The target is a 3D domain-containing protein from Blastocatellia, possibly a single domain of it, with this sequence: MRTKAATTSSAAGSFTATAYCLRGRTAMGHGVRRGIIAADPRVLRLGSTVNLAGSGYTGSYLVSDTGGRIKGRKIDIWVPSCAEAKRFGRRTVQVN

The starting design is a 64-residue minibinder: MPAPHPRRWEYRANGSTLTVLIEDDAVTLTRTTPDGTPTTVILPNDDDDDDLRDVRFAMIDAME

The site consists mostly of target loops, notably C21 to M28 and D65 to I70, bordered by strand residues T18 to Y20 and a helix carrying C82, A85 and K86. It mixes nonpolar side chains and exposed backbone with charged groups, including D65, R69, K86 and R90. The binder meets it mainly through its first strand, an acidic loop and a helix.

All structures and outcomes below come from prediction, and none has been measured in an experiment. Mutations always refer to the binder, and each step is compared with the running best, initially the starting design.

## Step 1: W9→F + Y11→T

On the first strand, W9 lies against the target's Y20, L22, R23, G24 and V32, while Y11 touches its C82. Predicted binding is greatly reduced, and the variant cannot be placed reliably. Both replacements are smaller and may leave gaps, though their effects cannot be separated.

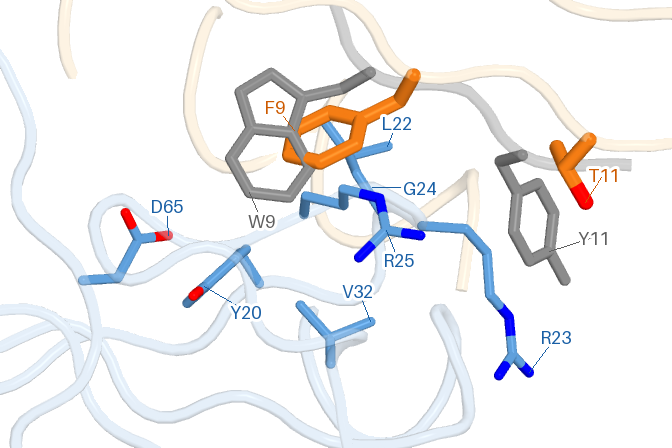
W9→F + Y11→T overlaid on the earlier pose near target Y20, L22 and R23, with old side chains gray, new ones orange and target residues blue. In every panel, a dashed line is a polar contact in that particular model; the description keeps to bonds found in a majority of the models.

## Step 2: W9→K + T17→R

The same tryptophan is replaced along with T17, a second-strand residue with no consistent target contact. Computed binding goes down, and no dependable pose emerges. Added positive charge might be awkward at an arginine-rich site, but the pair does not show which mutation is responsible.

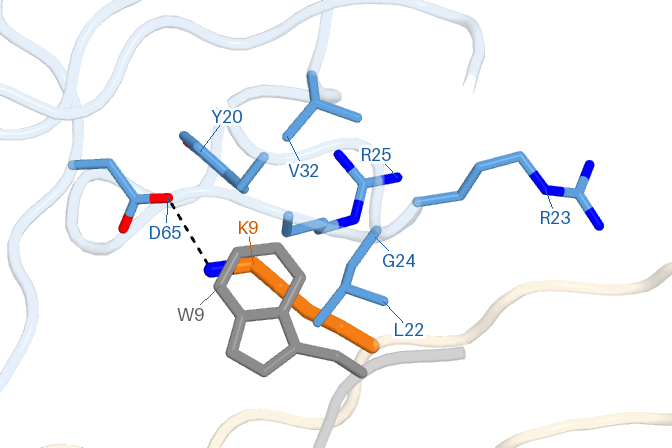
W9→K beside target Y20, L22, R25 and D65.

## Step 3: R7→L + D48→E

R7, on the first strand, forms a salt bridge with target D65 and hydrogen bonds to the backbone of R25 and T66. Loop residue D48 only grazes target R69. Predicted affinity decreases sharply, leaving the binder's position uncertain. Leucine cannot make arginine's polar bonds, which is the likelier cause.

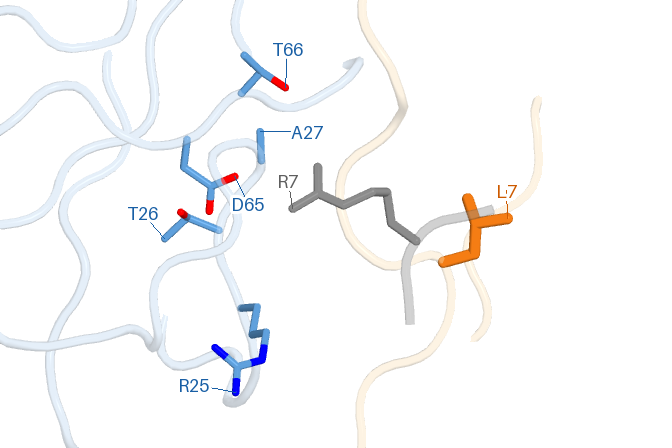
R7→L near target R25, D65 and T66.

## Step 4: D49→E + F57→A

In the helix, D49 rests against target R69, and F57 covers target A85 and K86. The variant comes out far behind in the prediction, with no settled pose. Removing the aromatic ring probably costs nonpolar packing, although the longer acid may contribute.

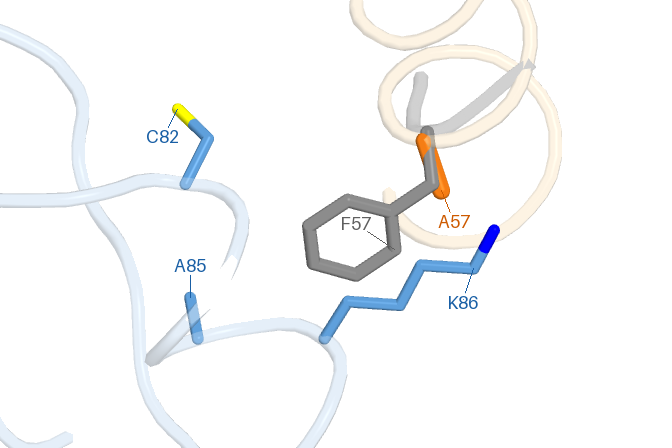
F57→A overlaid on the earlier pose by target C82, A85 and K86.

## Step 5: D50→A

D50, early in the helix, forms a salt bridge with target R90. Computed binding drops steeply, and the model finds no convincing complex. Since this mutation stands alone, it suggests that the charge pair helps anchor the helix.

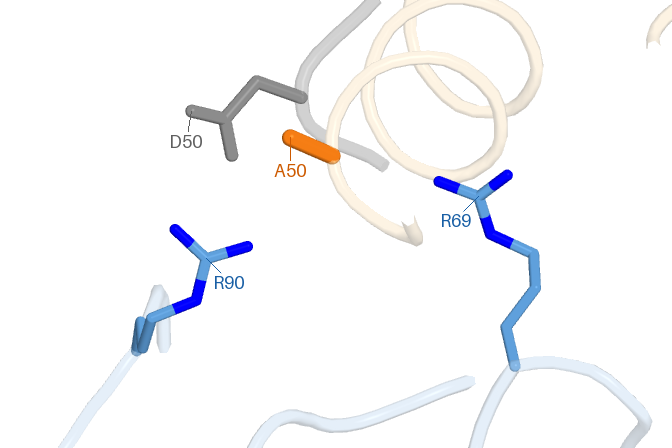
D50→A with target R69 and R90.

## Step 6: D61→Y

At the helix's other end, D61 pairs with target K86. Predicted binding is much reduced, and the placement becomes unreliable. Tyrosine is bulky and neutral, so the lysine presumably misses its acidic partner.

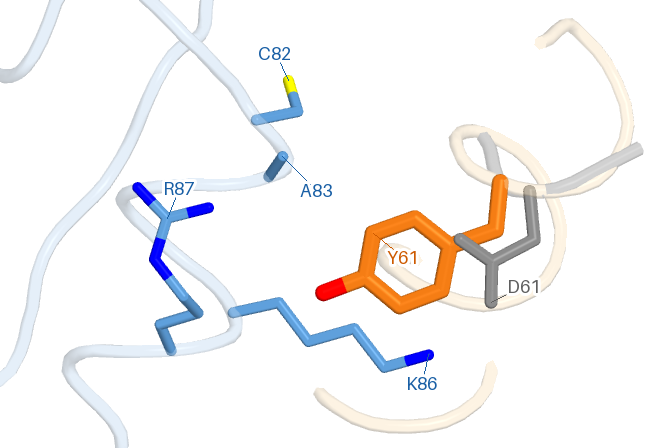
D61→Y overlaid on the earlier pose near target C82, K86 and R87.

## Step 7: N45→W

N45, in the loop before the helix, hydrogen bonds to target R69. Predicted affinity falls a long way, with no trustworthy pose. Tryptophan lacks asparagine's small polar amide and may also crowd the loop.

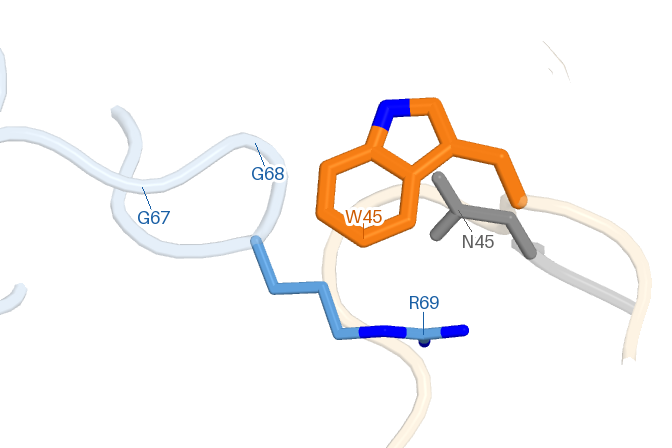
N45→W beside target G67, G68 and R69.

## Step 8: Y11→F + F57→Y

Y11 contacts target C82, and F57 sits on neighbouring A85 and K86. This exchange of aromatics lands far behind in the prediction and yields no clear binding mode. One ring loses a hydroxyl and the other gains one; the known contacts do not explain so large an effect.

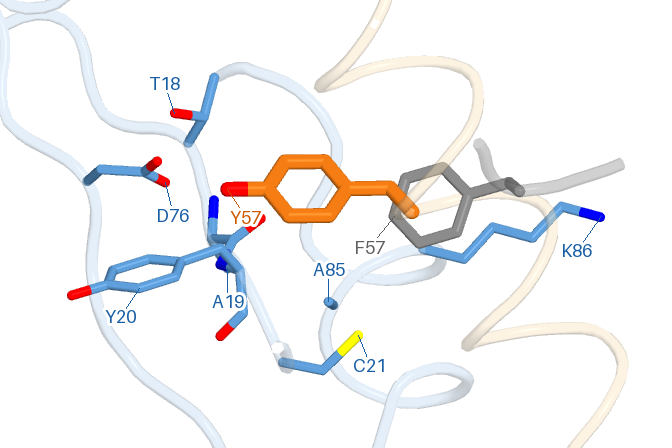
F57→Y overlaid on the earlier pose near target C21, A85 and K86.

## Step 9: E10→D + I60→L

E10 makes a backbone-to-backbone hydrogen bond with target R23, and helix residue I60 leans on target C82. Computed binding goes down sharply, and the pose is unresolved. Aspartate generally suits strands less well than glutamate, and leucine branches differently from isoleucine, so either could disturb the fit.

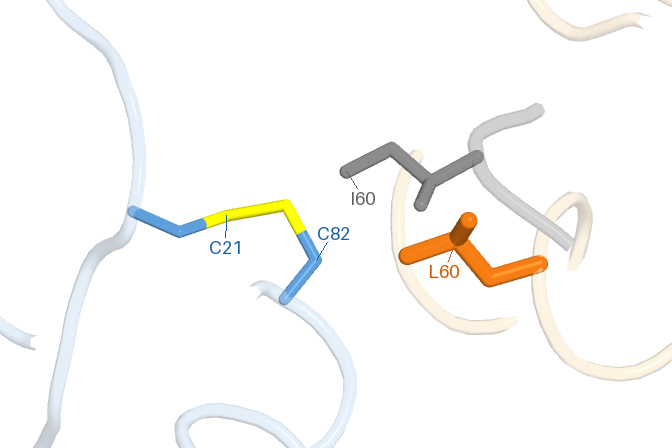
I60→L next to target C21 and C82.

## Step 10: I22→E + D47→G

I22, on the second strand, has no lasting contact with the target, and loop residue D47 brushes target R69. Predicted binding is improved, and both mutations enter the running best. E22 now skims target G68, while G47 remains marginal to R69. These faint contacts explain little, though glycine may let the loop settle more easily.

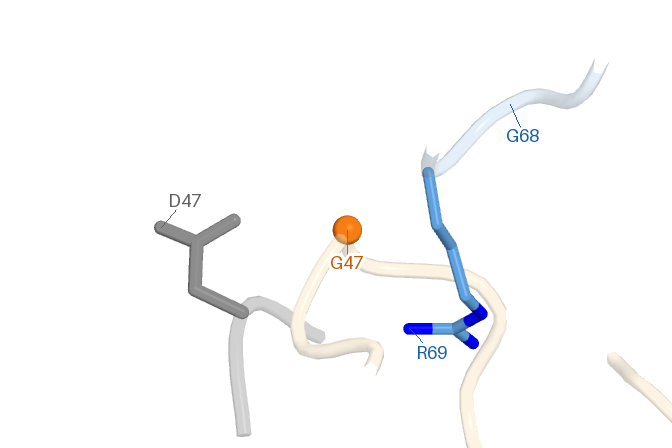
D47→G near target G68 and R69.

## Step 11: R7→Q + D61→K

R7 bonds to target D65 and the nearby backbone, while D61 pairs with target K86. Predicted affinity decreases greatly, and the binder has no assured placement. Both salt bridges are forfeited, and a lysine facing K86 would be expected to repel it.

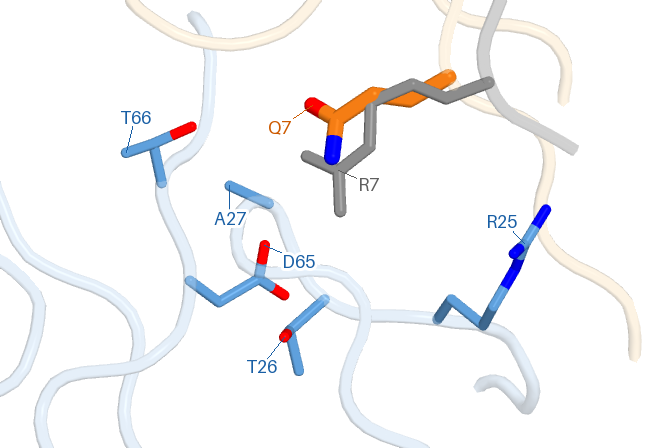
R7→Q near target R25, D65 and T66.

## Step 12: R7→V + W9→Q

These strand neighbours supply the salt bridge to target D65 and broad packing across target Y20, L22 to R25 and V32. The pair finishes far behind in the prediction, without a credible pose. Losing the aromatic surface and the positive charge together probably leaves this strand little grip.

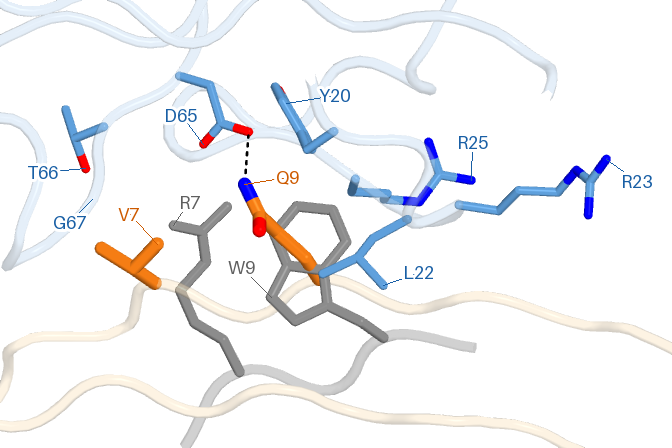
W9→Q + R7→V among target Y20, L22, R25 and D65.

## Step 13: M1→Q + L52→F

The terminal M1 makes no regular target contact, and helix residue L52 lies against target R69. Computed binding goes up substantially, and both mutations are carried forward. Q1 just reaches target M28, and F52 packs against R69. The binder's R53 and R56 gain hydrogen bonds to the target backbone at G89 and A19 respectively, although R53 also nears the like-charged target R90. An aromatic face suits arginine and may seat the helix better, but F52 is not tested alone.

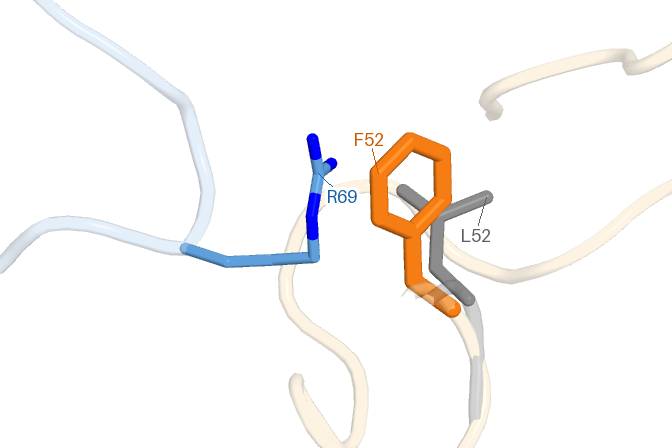
L52→F against target R69.

## Step 14: R7→Q + F57→W

R7 now touches target A27 in addition to its polar bonds, and F57 still covers target A85 and K86. Predicted binding is reduced. Q7 keeps only a hydrogen bond to D65, while W57 spreads onto target C21 and C82. The binder's R53 and R56 both lose their bonds to target A19, and R56 leaves Y20. The larger ring may displace the helix, or the weaker polar contact may be the cost.

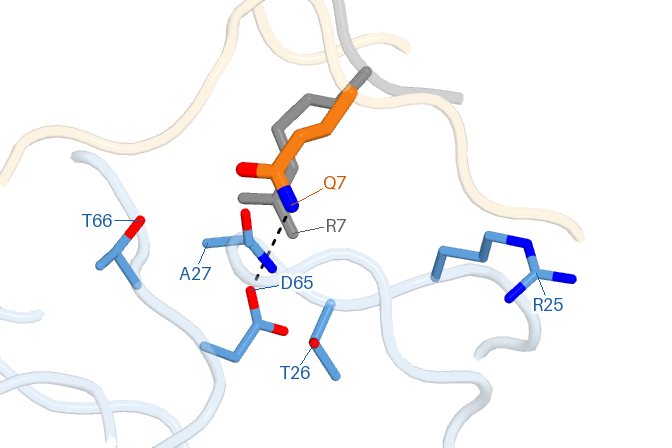
R7→Q beside target A27, D65 and T66.

## Step 15: F52→E + R53→L

F52 packs on target R69, while R53 touches target T18, bonds to the backbone of A19 and G89, and lies near R90. Predicted affinity decreases markedly. E52 gains a salt bridge with R69, as binder D48 gains a backbone bond to it, but L53 retains only T18. Binder R56 also loses target A19 and Y20. The new charge pair apparently cannot make up for the missing ring and backbone bonds.

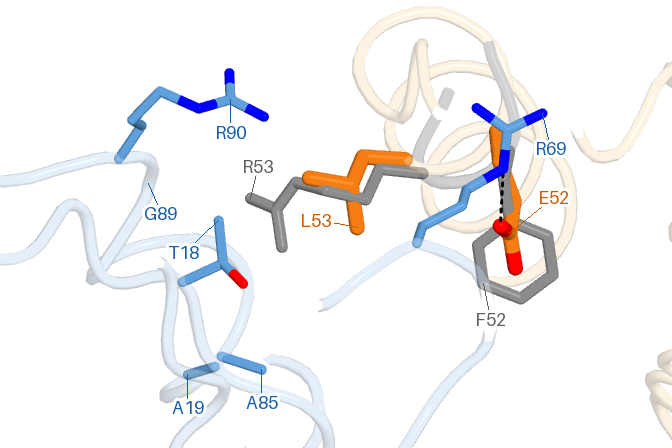
R53→L + F52→E with target T18, A19, R69 and G89.

## Step 16: N45→A

N45 now hydrogen bonds to target R69 through both backbone and side chain. Computed binding goes down. A45 scarcely reaches R69, and the binder also loses contacts from R7 to target A27, W9 to D65 and E22 to G68. With both a larger and a smaller replacement behind, asparagine seems to help position this loop.

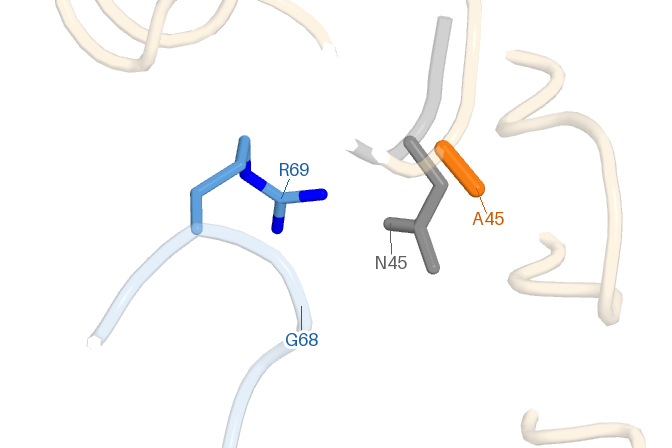
N45→A near target G68 and R69.

## Step 17: W9→K

W9 spans target Y20, L22 to R25, V32 and D65. The variant comes out ahead in the prediction and becomes the running best. K9 keeps the packing on Y20, L22 and R23, and adds a salt bridge with D65 and a hydrogen bond to the R25 backbone. Binder R7 gives up its salt bridge and backbone bonds, forming a different bond to target T66, and binder P2 meets target L46.

Lysine probably fits because its nonpolar stem packs while its charged tip takes over from R7. The loss in step 2 may therefore reflect T17→R, or the absence of the mutations adopted since.

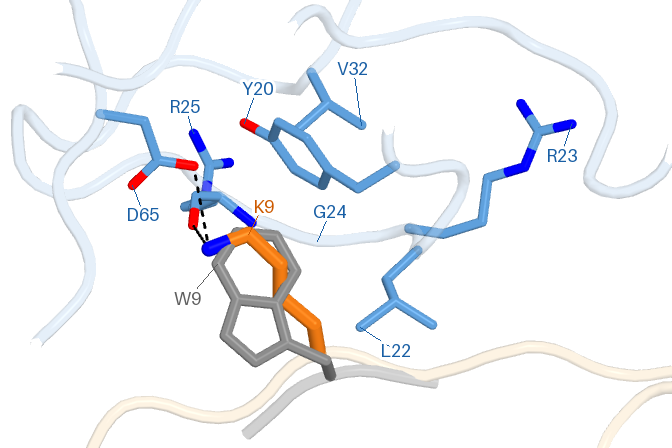
W9→K among target Y20, L22, R23, R25 and D65.

## Step 18: K9→I + N45→M

K9 combines packing with bonds to target R25 and D65, while N45 now only skirts target G68 and R69. Predicted binding is severely reduced, and no reliable pose remains. Isoleucine cannot supply the charged tip, and methionine may unsettle the loop.

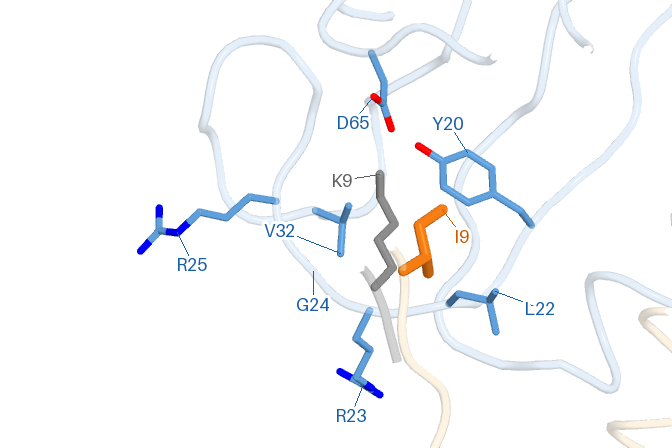
K9→I near target Y20, L22, R25 and D65.

## The resulting design

The overall best, from step 17, carries M1→Q + W9→K + I22→E + D47→G + L52→F. It comes out far ahead of the start in the prediction, with a confidently modelled interface: QPAPHPRRKEYRANGSTLTVLEEDDAVTLTRTTPDGTPTTVILPNDGDDDDFRDVRFAMIDAME

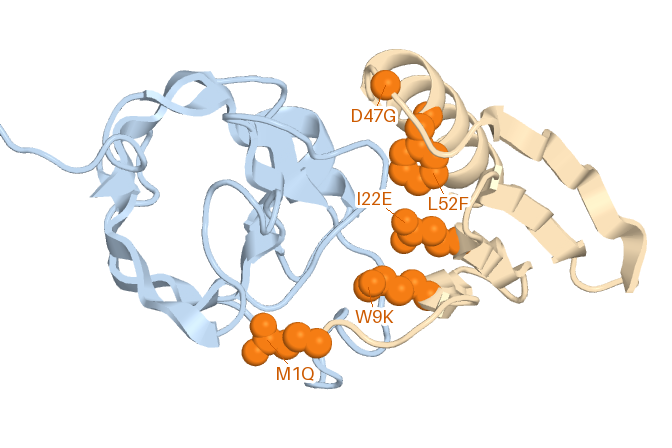
The whole final complex, with the target pale blue, the binder pale orange and side chains that differ from the start as orange spheres.

## What the target wants

The predictions favor a binder helix with acids at 50 and 61, opposite target R90 and K86. Between them, the preferred arrangement has F52 on target R69, arginines at 53 and 56 bonding to target backbone, and F57 and I60 packing against the target helix. Evidence for F52, R53, F57 and I60 comes only from paired mutations, and R56 is never varied.

On the first strand, the predictions favor a long, positive side chain reaching target D65. Lysine at 9 does this in the final design while packing on target Y20 and L22, alongside the binder's R7, E10 and Y11. In the loop, they favor asparagine at 45, and glycine at 47 together with glutamate at strand position 22.

They disfavor removing either anchoring acid, replacing N45, or leaving target D65 without a positive partner. Even conservative substitutions around target C82 warrant caution, and a new salt bridge need not improve predicted binding when packing and backbone bonds are lost with it.